The surface this binder covers is a mostly greasy patch edged with charge. Target isoleucines, an alanine and a valine make up its middle, positively charged side chains line one side, and a polar asparagine sits among the hydrophobic neighbors. The target is homoserine dehydrogenase from Pseudomonadota, an enzyme on the route to threonine and methionine; the chain shown may be a single domain.

Target sequence: MEQQNIAIIGLGRVGAVFLERLLQLDKHGINIVCVAELKETSGRLLAQDNEVKIVDLAEMITISNEIEIIFDFTGDDKTRKTLRDKLALVNNHYTIVAPENIAKIIWAVMGNQIPFPDFHNEKGY

The binder is a 79-residue helical miniprotein.

Starting binder: SRLEEFIRGLSREEKEEMKRELRREMRKKEEMFQKKADYLERRAREGEDLEEVFEEAIELAREMDEESKPFDRLMDLAQ

A model of the two together, with the target as the first chain:
């Protein structure tokens, strides 16, 4: 019922699937404020095609007071630490940086019977 | 601060031991968080109280975020 304002960082293989399902599902209460992806991935193109706001990290932090949860699909602990440090620098103690295992719960809540992508179980990456 | 002063006074070997202990403790917390996340995911798949599961997932993410902050700070100080 209540709207949840989210952002997504990383639109590679996992992030693109998460974005695609959010756009396909008529889930009341999830609003995508912005996404960040540096490369011309299929996920970045999907965001463009659906008029989802694409930002860099600096801009995301600037508007972070509007964002409750940032889902980080980069798979990089350093990125997550950087996000937290930048949020702290602007006195934002409100926005949560959530990793993939939280996204998997949200995926299940959305009623998806298709398994959440799991590239980290592959040997060697 | 008093904590920062204490850490600066440690030898290189003591700092490395402190970092190993911090990593061990953080891995234990991460394992606990993962088990709780698996449980919430299972509840969602079974259709149990989806609004409650959503709220618990957010709270879990907040707990994980709050536990990471002091760990990161102590790791930075021990460099």
């Amino acid at each position: 019922m209540e709207q949840q304002n989210i952002a997504i960082i990383g639109l590679g293989r996992v992030g693109a699937v998460f974005l695609e399902r959010l756009l396909q599902l008529d889930k009341h209460g999830i609003n995508i404020v912005c996404v960040a992806e540096l490369k011309e991935t299929s996920g970045r193109l999907l965001a463009q095609d659906n008029e989802v706001k694409i930002v860099d990290l600096a801009e995301m932090i600037t508007i972070s007071n509007e964002i409750e949860i940032i889902f980080d699909f980069t798979g990089d602990d350093k990125t997550r630490k950087t996000l937290r440090d930048k949020l702290a620098l602007v006195n934002n103690h409100y926005t949560i940086v959530a990793p993939e295992n939280i996204a998997k719960i949200i995926w299940a809540v959305m009623g998806n019977q298709i398994p959440f992508p799991d590239f980290h179980n592959e040997k060697g990456y | 601060s008093r904590l920062e002063e204490f850490i600066r006074g440690l030898s290189r070997e003591e700092k490395e031991e402190m970092k190993r202990e911090l990593r061990r403790e953080m891995r234990k917390k991460e394992e606990m968080f993962q088990k709780k996340a698996d449980y919430l995911e299972r509840r969602a798949r079974e259709g149990e109280d989806l609004e409650e599961v959503f709220e618990e997932a957010i709270e879990l993410a907040r707990e994980m975020d709050e536990e990471s902050k002091p760990f990161d700070r102590l790791m930075d100080l021990a460099q």

Its helices 2 and 3 do the touching. On helix 2, Gln34 and Ala37 meet target Asn101, Leu40 meets Ile105, Glu41 meets Lys104, and Ala44 meets Ala108 and Val109. On helix 3, Leu50, Val53 and Phe54 reach Val109, Leu60, Ala61 and Met64 cover Ile102, and Asp65 and Asp72 face Arg84 and Lys81. The structures are models, and whether a swap helps or hurts is a computer's forecast that no experiment has checked. Each step tests swaps on the incumbent, the best design so far.

What happens when Q34T on helix 2 joins M64W on helix 3? Predicted binding is weaker, and the incumbent stays. Thr34 keeps the hydrogen bond to target Asn101 that Gln34 made. Trp64 still touches Pro99 but loses Ile102, which binder Phe33 now reaches, while Val53 and Phe54 lose Val109. The bulk of Trp may disturb the fit, though the two swaps aren't separated.

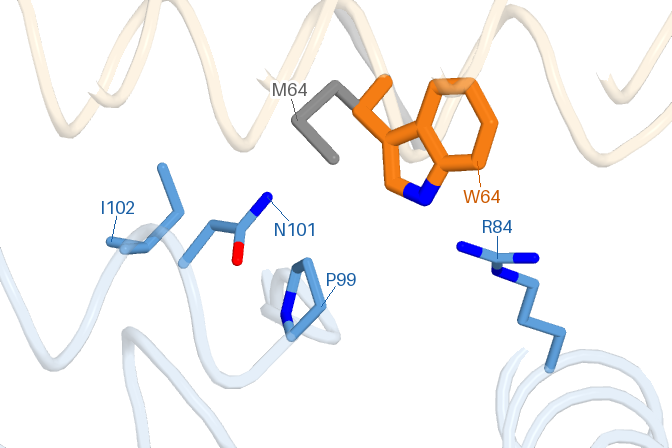
M64W beside target Pro99, Asn101 and Ile102, with the old side chain gray, the new one orange and the target's residues blue. Each close-up shows one of several predicted models, with close polar atoms joined by dashes; some don't hold up in repeat predictions, and the text doesn't count them.

And E41K on helix 2 with F54M on helix 3? The pair is predicted to be badly damaging, so neither is kept. Glu41 lay against target Lys104, and Phe54 against Gln4, Ile106 and Val109. The model of the variant is too uncertain to read new contacts from. A likely problem is Lys41 facing Lys104, positive against positive.

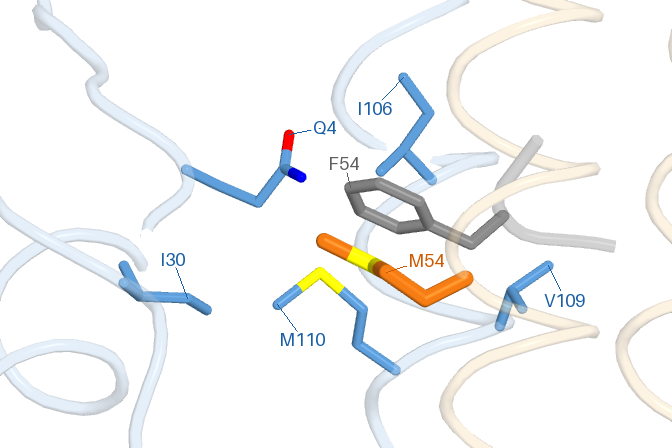
F54M beside target Gln4, Ile106 and Val109.

Now take two helix 3 positions: what do M64Q and E67A do? The incumbent plus these swaps is predicted to bind better, and both are carried forward. Met64 rested on target Pro99 and Ile102; Gln64 instead hydrogen-bonds to Asn101. Residue 67 has no steady contact before or after. The gain plausibly comes from giving a polar target residue a polar partner, though E67A isn't ruled out as a contributor.

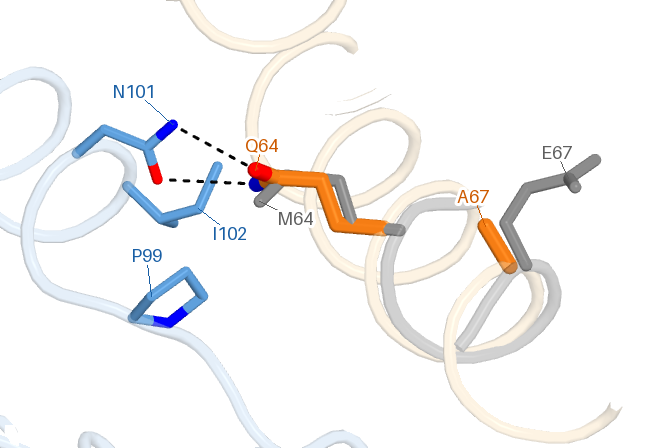
M64Q and E67A, with target Pro99, Asn101 and Ile102.

If polar Gln64 becomes greasy in Q64L, while V53I adds a little bulk on the same helix, how does the design fare? Predicted affinity falls a long way, and the incumbent stands. Leu64 lies on target Pro99 and gives up the hydrogen bond to Asn101. Ile53 makes only slight contact with Ile105 and Val109, where Val53 sat firmly on Val109. Losing that polar partner may be part of the cost.

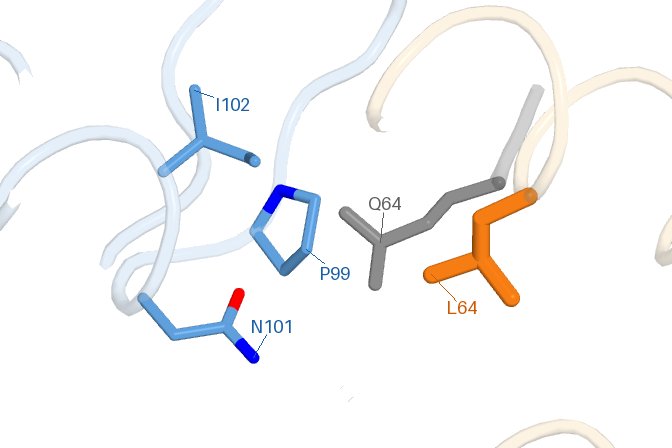
Q64L beside target Pro99, Asn101 and Ile102.

What of R45K on helix 2 and A61I on helix 3? Together they are predicted to be severely damaging, and both are dropped. Residue 45 only grazes the target either way. Ile61 touches more than Ala61 did, adding target Ile96 and Ala98 to Ile102, but Val53 loses Val109 and Phe54 loses Met1 and Gln4. The larger side chain may push neighbors out of place.

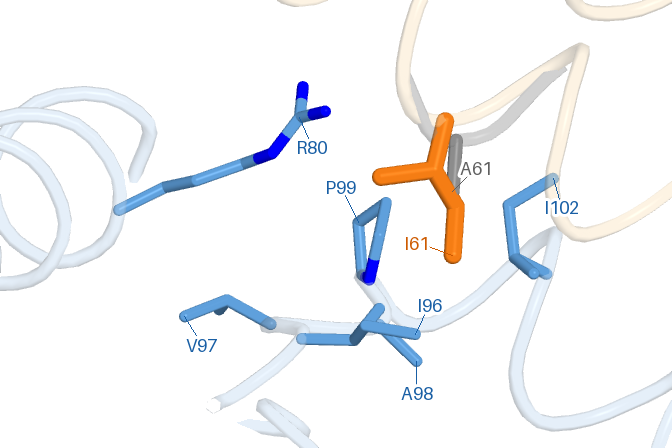
A61I near target Ile96, Ala98 and Ile102, with the old binder laid onto the new pose.

Three swaps come next: Q34H on helix 2, with F54W and D65E on helix 3. What is the result? The design is predicted to bind worse, so the incumbent remains. His34 touches target Asn101 without Gln34's hydrogen bond. Trp54 gains Ile30 but loses Met1 and Val109. Glu65 only skims Arg84 and Val97, where Asp65 held a salt bridge to Arg84. Perhaps the longer acid no longer fits, but any of the three could be to blame.

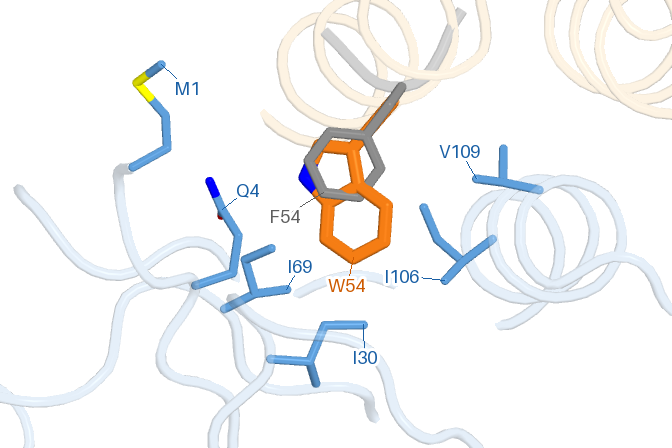
F54W beside target Gln4, Ile30 and Ile106.

Can helix 2 take L40R and A44Y? Predicted binding is far weaker, and neither swap survives. Leu40 covered target Ile105, and Ala44 sat on Ala108 and Val109. No reliable model shows where the new side chains go. Setting charged Arg against a greasy isoleucine is a probable fault.

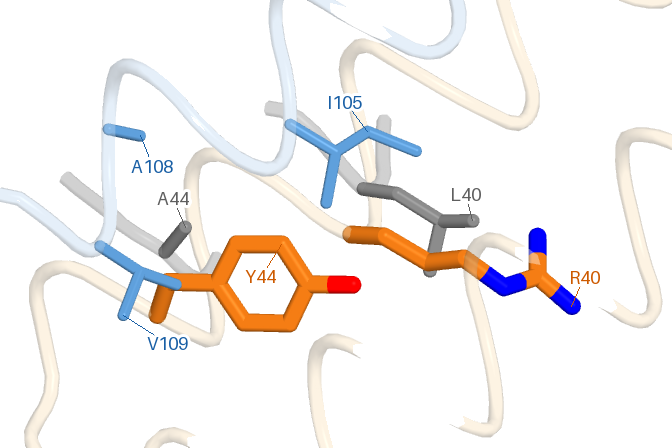
L40R and A44Y, with target Ile105, Ala108 and Val109.

What do two smaller side chains do, Q34S on helix 2 and D65A on helix 3? They are predicted to be strongly damaging as a pair, and the incumbent holds. Ser34 loses steady contact with target Asn101. Ala65 just brushes Arg84, having lost the salt bridge and the contacts with Ile96 and Val97. Glu41 gains a salt bridge to Lys104. Ala is probably too small, and has no polar group, to do Asp65's work.

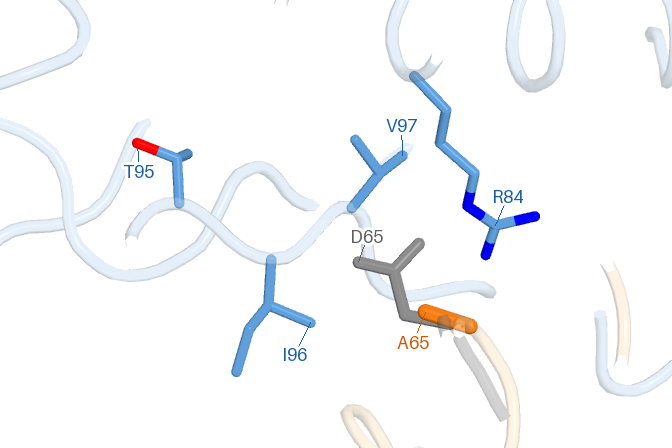
D65A beside target Arg84, Ile96 and Val97.

Suppose histidine takes both helix 3 positions, F54H and D65H. Where does that lead? Predicted affinity rises, and both swaps join the incumbent. His54 hydrogen-bonds to target Gln4 and still touches Ile106, though it leaves Met1 and Val109. His65 gives up the salt bridge but stays against Arg84, Ile96 and Val97 and hydrogen-bonds to the backbone of Val97. Asp72 now forms a salt bridge with Arg84. Histidine's mix of ring and polar atoms may suit these mixed surroundings; which swap matters more is unknown.

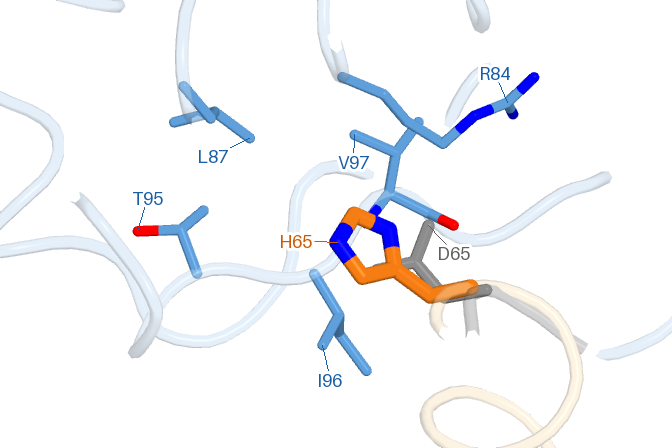
D65H beside target Arg84, Ile96 and Val97.

How do R2A on helix 1 and E30M on helix 2 change things? They are predicted to be tolerated, with binding about the same, so the incumbent isn't replaced. Residue 2 has no steady contact in either form. Met30 newly touches target Gly124 and Tyr125, yet the contacts don't explain why this brings no predicted gain.

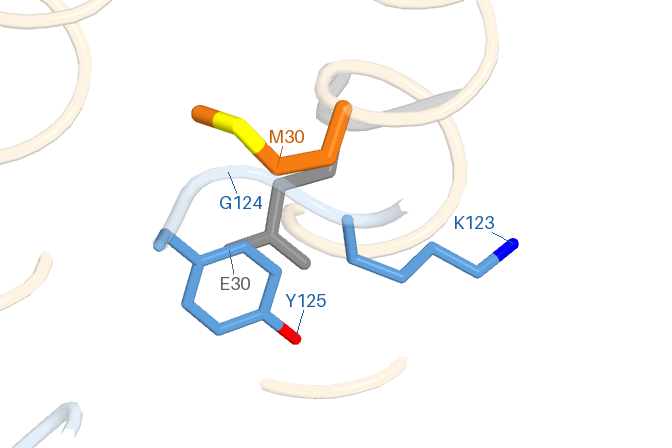
E30M beside target Gly124 and Tyr125.

What about A37Q and E41V, both on helix 2? This pair is predicted to bind much worse, and it is set aside. On paper the contacts grow: Gln37 and Val41 each add target Ile105 while keeping Asn101 and Lys104 respectively. The contact list doesn't explain the drop, and the pair leaves open which swap is responsible.

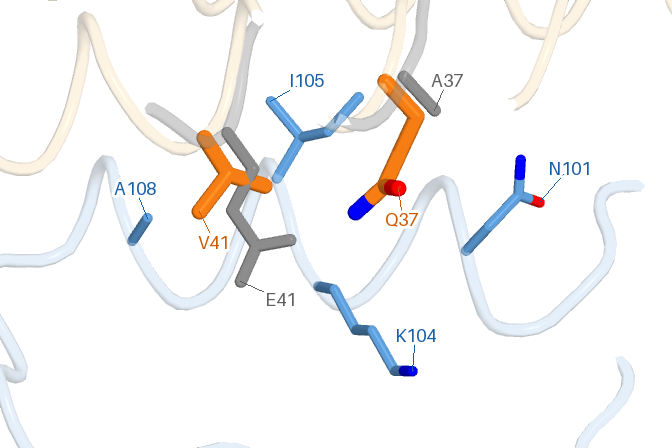
A37Q and E41V, with target Asn101, Lys104 and Ile105.

Does A37K on helix 2 sit well with Q64F on helix 3? Predicted binding is much weaker, and the incumbent stays. Lys37 touches target Asn101 and Ile105; Phe64 rests on Ile102 and Gly124. Both hydrogen bonds to Asn101, from Gln34 and Gln64, vanish. Glu30 and Met26 pick up contacts near Tyr125. Greasy Phe probably leaves polar Asn101 poorly served.

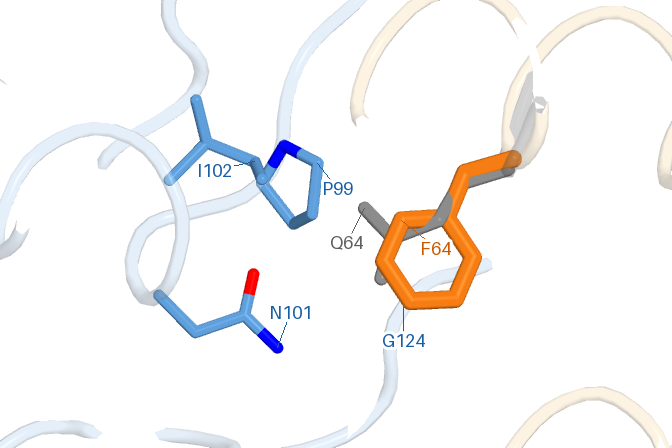
Q64F beside target Asn101, Ile102 and Gly124.

What do H65R and K69D do at the charged end of helix 3? Predicted affinity drops sharply, so both are discarded. Asp69 gains a salt bridge to target Arg84, but Arg65 only grazes Arg84 and Thr95, losing His65's hydrogen bond to the Val97 backbone. Arg62 also loses its hydrogen bond to the backbone of Tyr94. Arg65 may be repelled by like-charged Arg84.

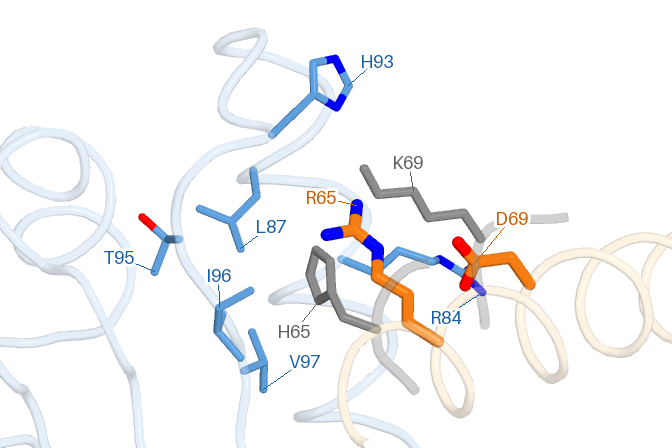
H65R and K69D, with target Arg84, His93 and Thr95.

And at the middle of helix 3, L60I with A61E? The two are predicted to be highly damaging, and the incumbent is unchanged. Leu60 and Ala61 both covered target Ile102; the variant's own model is too unsettled to say what replaces them. A charged Glu against a greasy isoleucine is a likely cost.

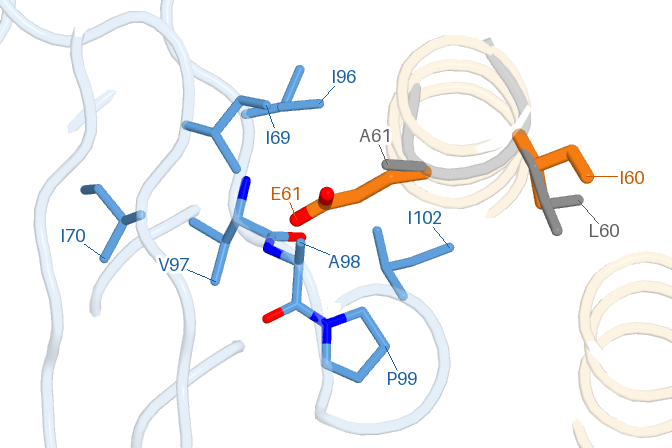
L60I and A61E near target Ile96 and Ile102, with the variant laid onto the earlier design's pose.

Next, E41P on helix 2 comes with L50A and D72Q on helix 3. How does the trio do? It is predicted to bind far worse, and none of it is kept. Glu41 met target Lys104, Leu50 met Val109, and Asp72 touched Lys81 and paired with Arg84, despite lying close to like-charged Asp85. The new contacts can't be read with confidence. Proline tends to break helices, which may be enough to upset this one.

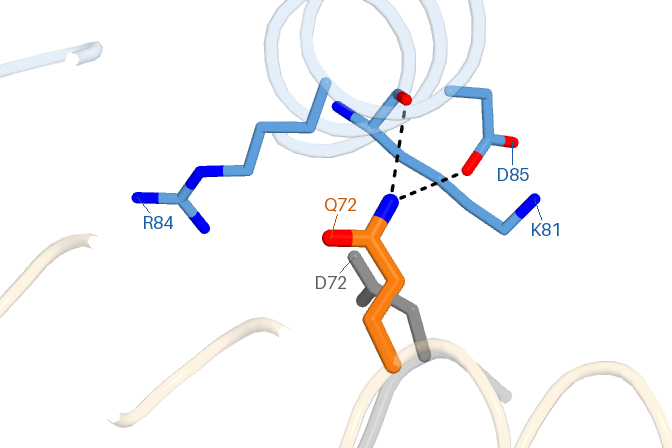
D72Q beside target Lys81, Arg84 and Asp85.

What if A37Q returns, this time with V53A on helix 3? The combination is predicted to be severely damaging, and the incumbent stays put. Gln37 hydrogen-bonds to target Asn101 and also touches Ile102 and Ile105. Ala53 has only faint contact with Ile105 and Val109. The smaller side chain probably fills less of the greasy surface; Gln37's added contacts, again, bring no predicted benefit.

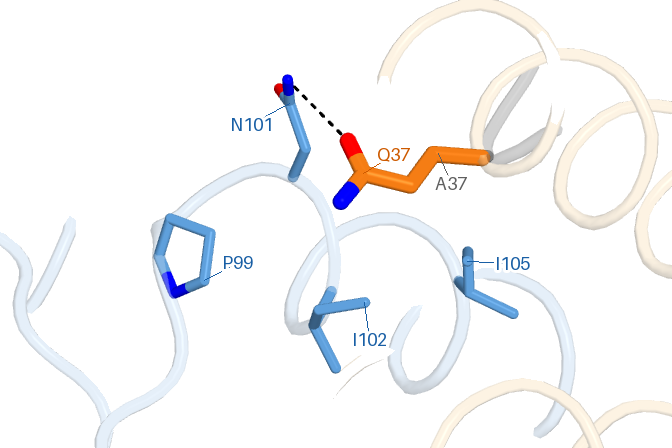
A37Q beside target Asn101, Ile102 and Ile105.

E30M and E41V also return, now together on helix 2 and with P70G on helix 3. What comes of it? Predicted binding is stronger, and all three swaps are carried forward. Met30 rests on target Tyr125, joined by Met26 and Phe71. Val41 keeps Lys104 and adds Ile105, which Ala37 also reaches. Residue 70 has no steady contact. There are losses too: Gln34's hydrogen bond to Asn101, His54's contact with Ile106, and Ile58's with Ile69. Greasy side chains facing Tyr125 and Ile105 may account for the gain, but P70G could contribute.

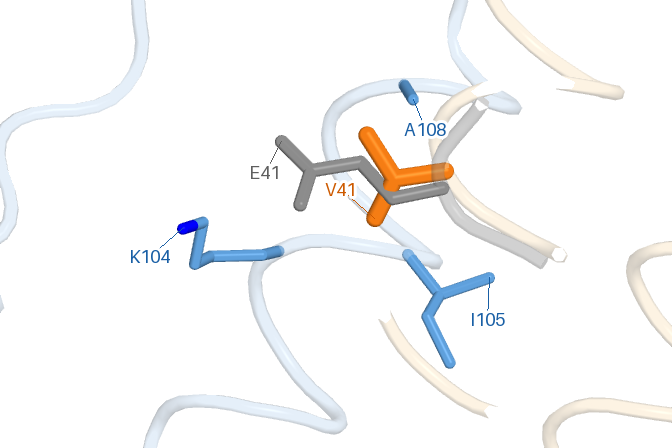
E41V beside target Lys104 and Ile105.

Finally, what do M18F and R24K do on helix 2? They are predicted to be neutral, so the incumbent keeps its place. Neither residue has a steady target contact before or after, which fits the lack of change.

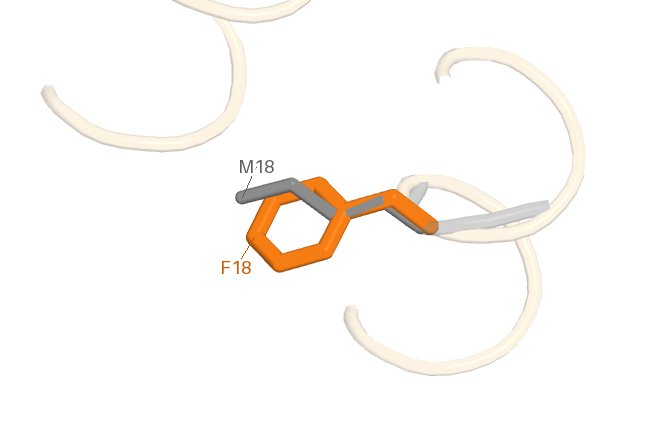
M18F, with no target residue close enough to be drawn.

The last incumbent is therefore the best design, carrying E30M, E41V, F54H, M64Q, D65H, E67A and P70G. It is predicted to bind far better than the starting binder.

Final binder: SRLEEFIRGLSREEKEEMKRELRREMRKKMEMFQKKADYLVRRAREGEDLEEVHEEAIELAREQHEASKGFDRLMDLAQ

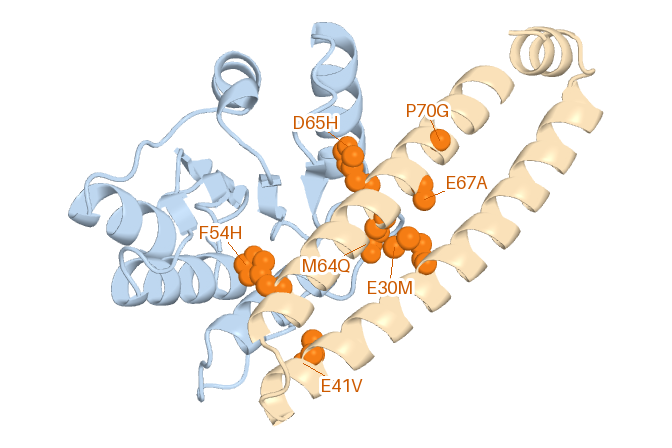
The whole final complex, with the target pale blue, the binder pale orange, and side chains that differ from the start as orange spheres.

What, then, do the predictions favor against this target? Along the greasy middle, they favor keeping Leu40, Ala44, Leu50, Val53, Leu60 and Ala61 against Ile102, Ile105, Ala108 and Val109: every step that alters one of them fares much worse, though always with another swap alongside. Small Ala37 looks important too, since Gln and Lys there both accompany large predicted losses, even with added contacts.

Near Asn101, position 64 seems to want polar Gln; Trp, Leu and Phe all appear in weaker designs. Gln34 is also best left alone, although its own hydrogen bond is absent from the final model. Position 54 favors His near Gln4 over Phe, Met or Trp, and position 65 favors His by Arg84 and Val97 over Asp, Glu, Ala or Arg. None of these comparisons is fully isolated.

At position 41, avoid Lys beside Lys104, and proline within the helix. Val there depends on its company: poor with A37Q, favorable with E30M and P70G. Met30 offers a greasy partner for Tyr125, but brought no gain when added with R2A. Acidic Asp72 and Asp76 suit Lys81 and Arg84, so keep negative charge there, with Asp85 nearby as a reason not to add more. Positions far from the target, such as 18 and 24, appear free to vary, at least in the swaps tried.